# Fitting a nanobody to a bacterial GIY-YIG domain protein

How can a binder cover exposed nonpolar side chains without stripping water from the charged groups beside them? This site on a bacterial GIY-YIG domain-containing protein posed that problem, with leucine, valine and aromatic residues lying among arginine, lysine and glutamate.

Target sequence: MKQFYYIYVLRSLKDEKNYTGYTKNLKLRFEQHTNGEVESTRNRRPLVLIYFEGCLNQQDAMHREKYLKTHYGIMYLKNRLKQWSNEGSNLI

Starting nanobody: QVQLVESGGGLVQPGRSLRLSCAASGYTVSTRAMAWYRQAPGKQRELVASIDILGVPYYADSVKGRFTISRDNGKNTVYLQMNSLKPEDTAVYYCNVIGSKYWGQGTQVTVSS

All structures and outcomes here were computed, and none was tested by experiment. Numbering runs sequentially along each chain, without an antibody numbering scheme. Each variant was compared with the parent sequence, meaning the best design up to that point.

## P57I

Replacing proline with isoleucine in CDR2, the second binding loop, improved the modelled interface, and P57I was kept. The starting nanobody had no reliable placement, whereas this variant settled with I57 grazing target T34. So faint a contact explained little; removing proline may have freed the backbone to fit.

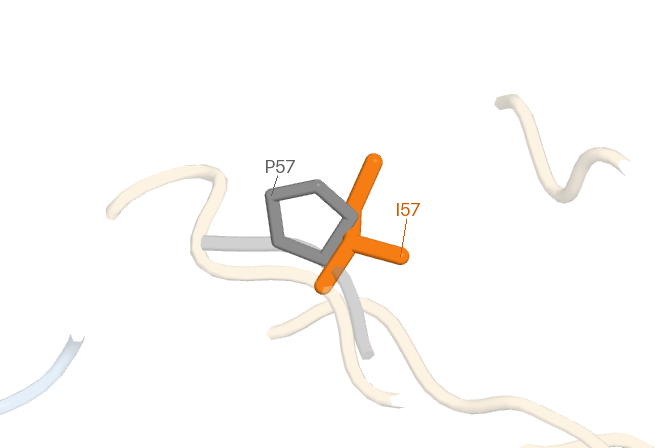
P57I is shown with the old side chain gray and the new one orange; target residues, otherwise blue, are too distant to be drawn. In every panel, a dashed line is a polar contact in that particular model; the text goes by what most predictions agree on, which may be fewer bonds.

## D52T

D52T, also in CDR2, came out far behind in the prediction and was dropped. The aspartate had rested against F30 on a target helix, and with threonine the nanobody could no longer be placed reliably. Aspartate's particular shape or polarity may have supported the loop.

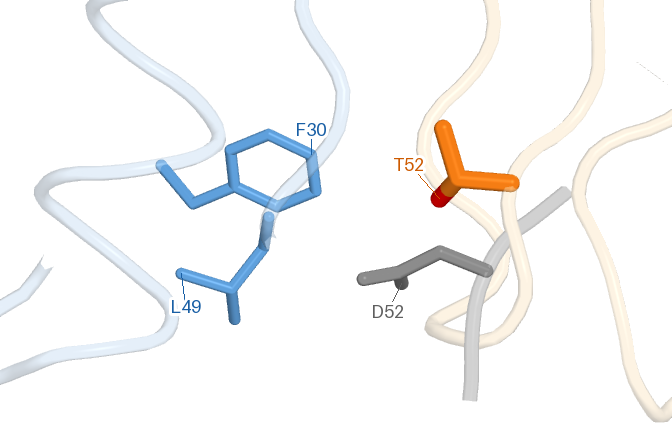
D52T is shown with target F30 and L49.

## L54Y and S100T

Pairing L54Y in CDR2 with S100T in CDR3 sharply decreased predicted affinity, and neither was kept. L54 had lain against target L26 and L49, while S100 skimmed target E87, G88 and N90. The variant had no dependable pose. Tyrosine may have been too bulky, but either swap could have been responsible.

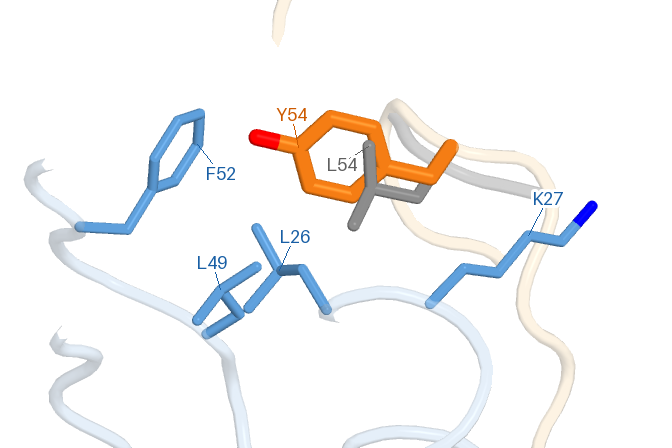
L54Y, laid onto the earlier design's pose, is shown with target L26, K27, L49 and F52.

## K101H

The CDR3 swap K101H left the prediction essentially unchanged, so lysine stayed. Both residues made a backbone-to-backbone hydrogen bond with target E87. Histidine added packing and hydrogen bonds to the backbone of target E87 and G88, showing that extra contacts need not bring a net gain.

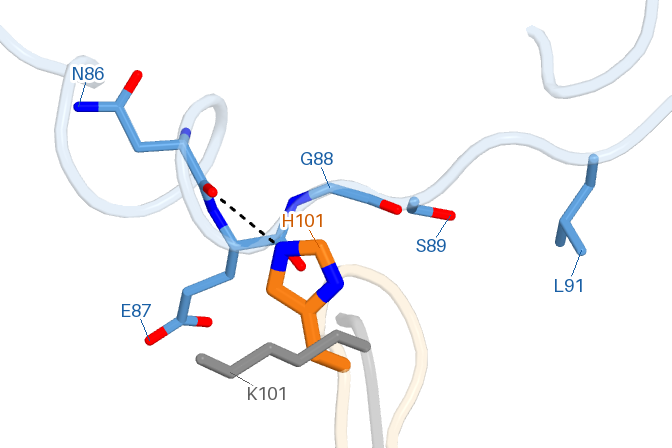
K101H appears beside target N86, E87, G88, S89 and L91.

## Y58S

With Y58S in CDR2, the variant was inferior by the score and was set aside. The tyrosine had covered target T34 and P46, while serine left the binding arrangement uncertain. Its short side chain probably could not replace the ring's broad surface.

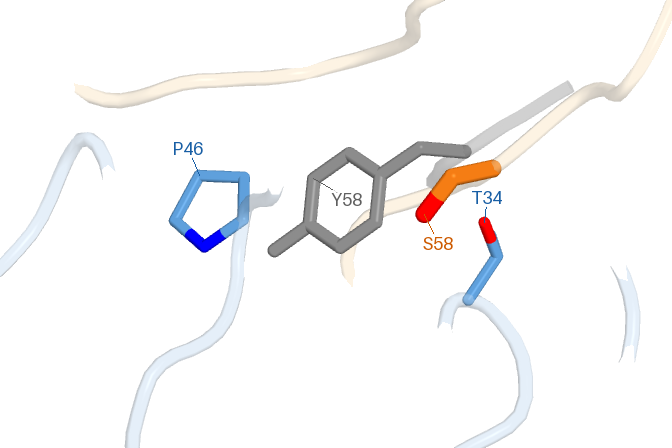
Y58S is shown with target T34 and P46.

## A33P and G99L

A33P in CDR1 and G99L in CDR3 together came out far ahead in the prediction, and both entered the parent sequence. G99 had made a backbone hydrogen bond with target G88. Leucine instead nestled against target R11, L13, V48, W84 and N90, its backbone bonding to N90. P33 brushed target V48, where alanine had made no lasting contact, and binder R32 stopped packing against target W84. Burying leucine plausibly helped, though the swaps were not tested separately.

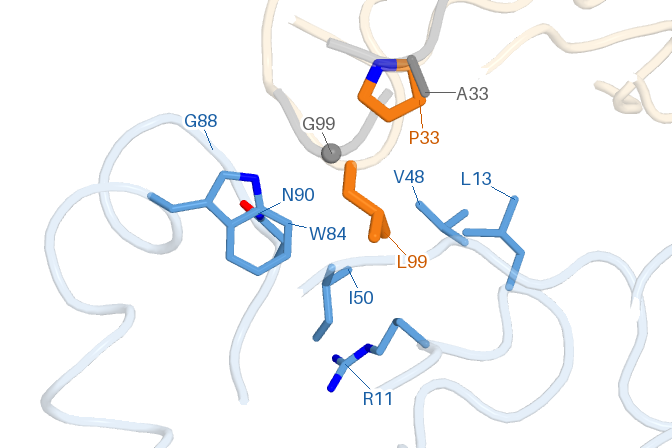
G99L and A33P are shown with target R11, L13, V48, I50, W84, G88 and N90.

## L99S and S100L

Shifting the leucine one place along, through L99S and S100L, made the modelled interface deteriorate greatly. Of the former contacts at 99, serine retained only target W84. L100 reached target G88 and L91, and binder Y102 met target I92, but these apparently could not compensate. The parent sequence stood.

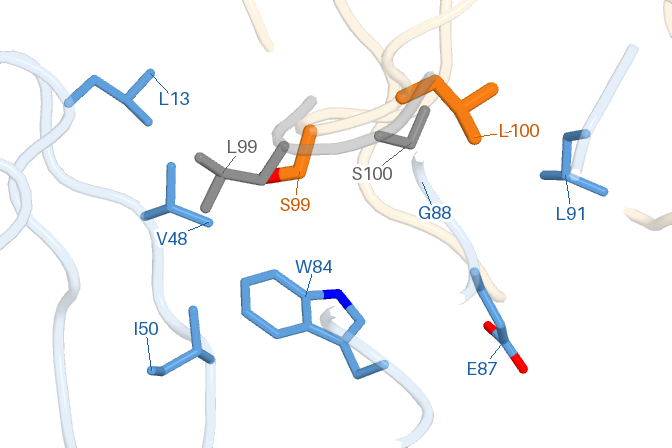
L99S and S100L appear among target L13, V48, W84, G88 and L91.

## R32G and I98L

With R32G in CDR1 and I98L in CDR3, the nanobody was more likely to bind, by the model, and both were carried forward. Glycine gave up a salt bridge to target E87, and L98 touched target V48 without isoleucine's contact with target L13. These losses did not explain the gain, although exposed salt bridges often contribute little because water competes for both charges.

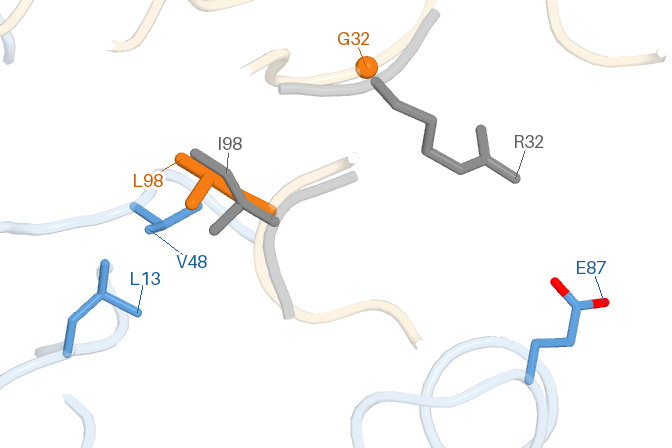
I98L and R32G are shown with target L13, V48 and E87.

## T31G

T31G in CDR1 finished about level with the parent sequence and was not adopted. Neither residue engaged the target consistently, which fitted the neutral prediction.

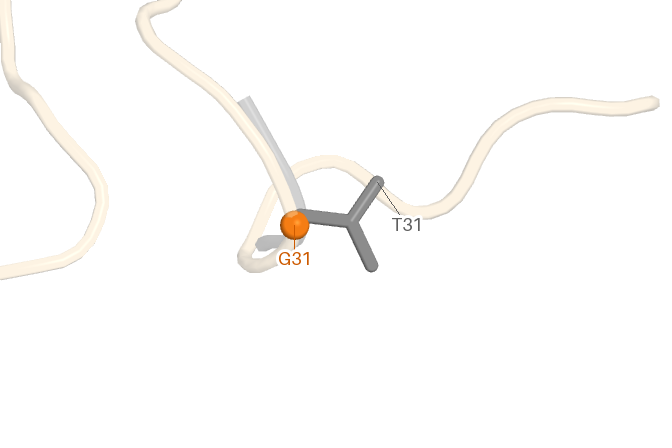
T31G is shown with no target residue near enough to draw.

## T31I and S100T

Predicted affinity decreased with T31I and S100T, and both were discarded. Position 31 still made no stable contact, while the light touch at 100 moved from target G88 and S89 to L91. Such marginal changes offered no clear explanation.

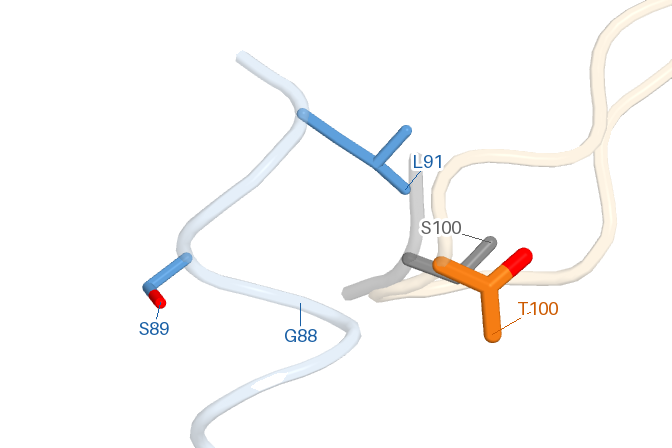
S100T is shown near target G88, S89 and L91.

## D52G and L99Y

The combination of D52G and L99Y was far inferior by the score and was rejected. Glycine lost the contact with target F30. Tyrosine still lay against target R11, L13 and W84 and hydrogen-bonded to R11, but lost target V48 and a backbone bond to target S89. Binder P33 also left target V48, and binder K64 approached the likewise positive target R45. Lost packing and repulsion could both have contributed.

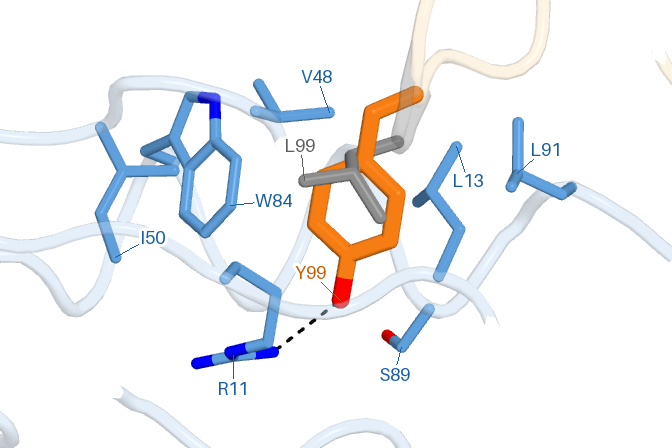
L99Y appears with target R11, L13, V48, W84 and S89.

## Y58M

Y58M made the nanobody much less likely to bind, by the model, so tyrosine remained. Methionine touched the same target residues, T34 and P46, leaving the drop unexplained by contacts alone. A flexible chain may have been a poor substitute for a rigid, hydroxyl-bearing ring.

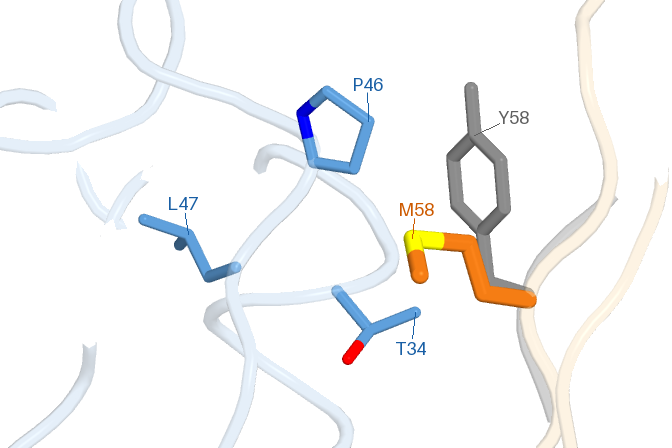
Y58M is shown beside target T34, P46 and L47.

## I53P

Predicted affinity increased with I53P in CDR2, which joined the parent sequence. Neither isoleucine nor proline held a steady contact with the target. Because proline restricts backbone rotation, it may have steadied the loop between the contacting binder residues D52 and L54.

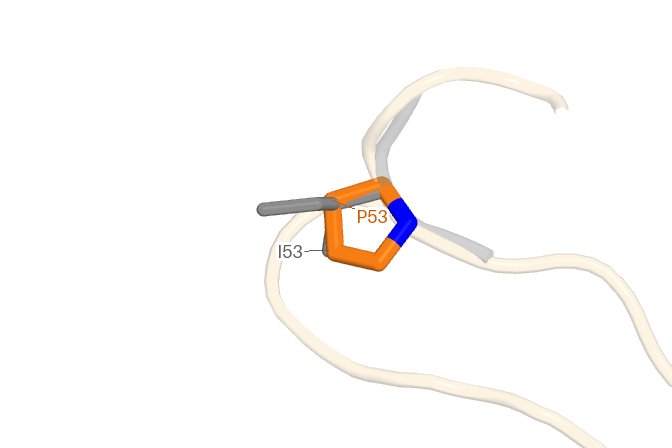
I53P is shown with no target residue within drawing range.

## L98N

The modelled interface deteriorated sharply with L98N, and leucine was retained. L98 had packed against target V48, whereas asparagine merely grazed target W84. Binder P33 lost target V48 too, and binder L99 traded target R11 for L91. A polar amide here seemed to unsettle the neighbouring nonpolar contacts.

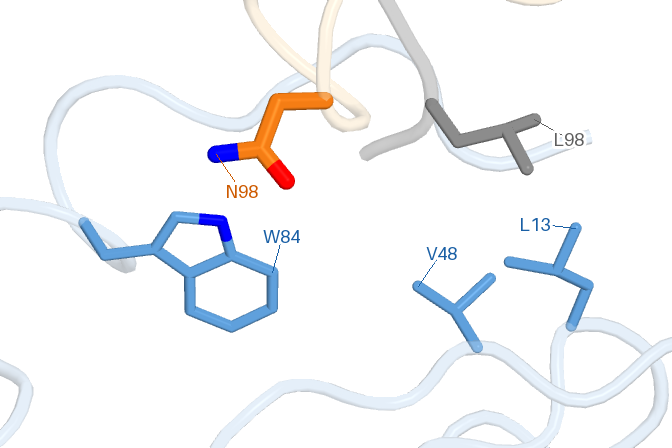
L98N appears with target L13, V48 and W84.

## L99S and S100H

L99S with S100H fell far behind in the prediction and went no further. Leucine's packing against target R11, L13, V48 and W84 gave way to serine's faint touch on target E87. Position 100 exchanged glancing contacts with target E87 and G88 for others with N90 and I92, and binder P33 lost target V48. Both serine-containing pairs fared badly, which cast suspicion on L99S.

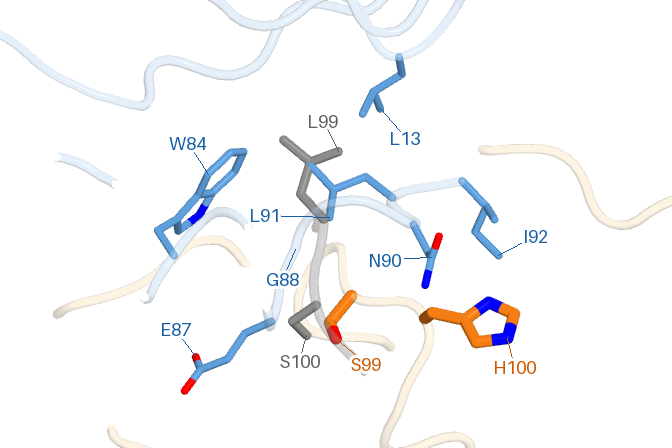
L99S and S100H are shown with target L13, W84, E87, G88, N90 and I92.

## Y58F and L99Q

The variant carrying Y58F and L99Q was inferior by the score, leaving the parent sequence unchanged. Phenylalanine preserved the contacts with target T34 and P46. Glutamine kept target L13 and W84 but lost R11 and V48, and binder P33 also left target V48. Glutamine's polar tip may have suited this patch poorly, though the missing tyrosine hydroxyl could have mattered too.

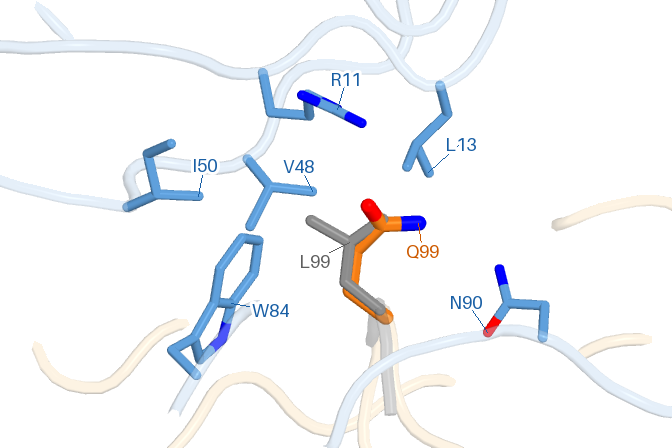
L99Q appears among target R11, L13, V48, I50, W84 and N90.

## L99V

L99V alone caused a large decrease in predicted affinity and was dropped. Valine packed against target W84 and L91 and made a backbone bond with target S89, but missed target R11, L13 and V48. Binder P33 again lost target V48. Being nonpolar was apparently insufficient without leucine's reach and shape.

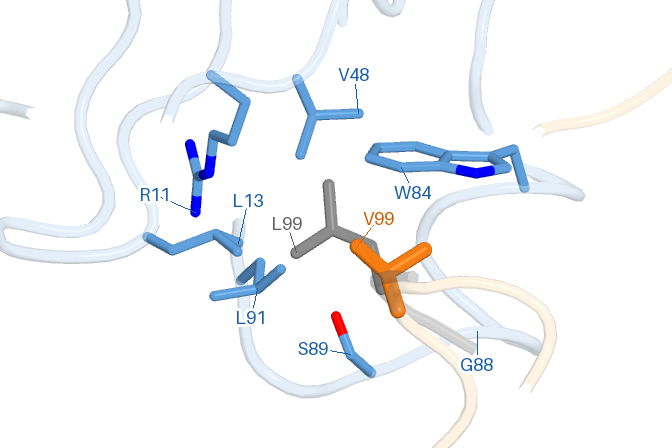
L99V is shown with target R11, L13, V48, W84, S89 and L91.

## L54V and Y58F

Together, L54V and Y58F left the nanobody less likely to bind, by the model, and neither was kept. Valine retained target L49 but lost packing against target L26 and K27, along with the hydrogen bond from its backbone to K27. F58 still covered target T34 and P46. The contacts pointed toward the shorter side chain at 54, but neither swap was isolated.

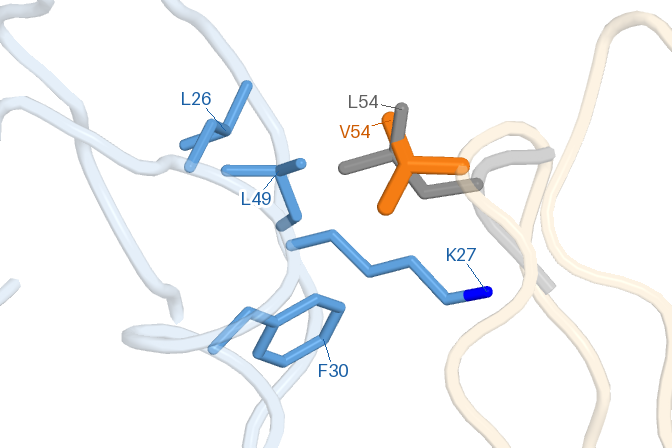
L54V appears beside target L26, K27, F30 and L49.

## What the target asks of a binder

The best design carried R32G, A33P, I53P, P57I, I98L and G99L. It came out far ahead of the start in the prediction, with a confidently modelled interface.

Final sequence: QVQLVESGGGLVQPGRSLRLSCAASGYTVSTGPMAWYRQAPGKQRELVASIDPLGVIYYADSVKGRFTISRDNGKNTVYLQMNSLKPEDTAVYYCNVLLSKYWGQGTQVTVSS

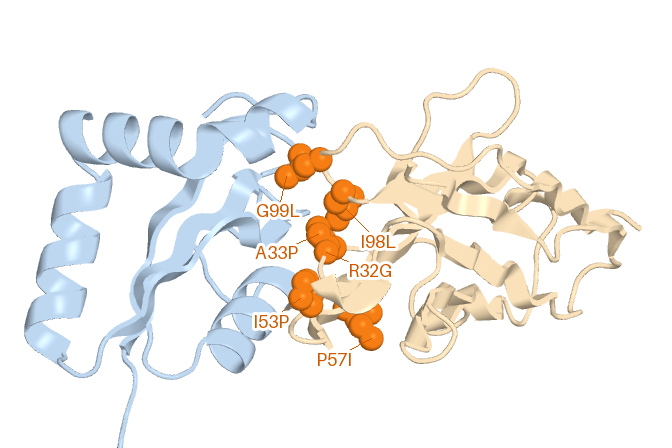
The whole final complex is shown with the target pale blue, the binder pale orange and the side chains that differ from the start as orange spheres.

Two neighbouring patches carried the interface. In one, binder L99 lay against target R11, L13, V48 and W84, while binder L98 and P33 closed around target V48. In the other, binder D52 met target F30, binder L54 met target L26, K27 and L49, and binder V56 met target F30, E31 and T34. Binder Y58 covered target T34 and P46, with the nanobody's framework L47 also resting on that proline.

The predictions favor closely fitted, mostly nonpolar packing: leucine at binder position 99, an aliphatic side chain at 98, tyrosine at 58 and aspartate at 52. Leucine at 54 also appears preferred, though that evidence came only from paired swaps. They favor proline at 53 and isoleucine over proline at 57, probably for loop shape. They weigh against shorter or polar residues at 99, an amide at 98 and removal of the ring at 58, and against seeking extra hydrogen bonds or peripheral contacts at the expense of the packing around target V48.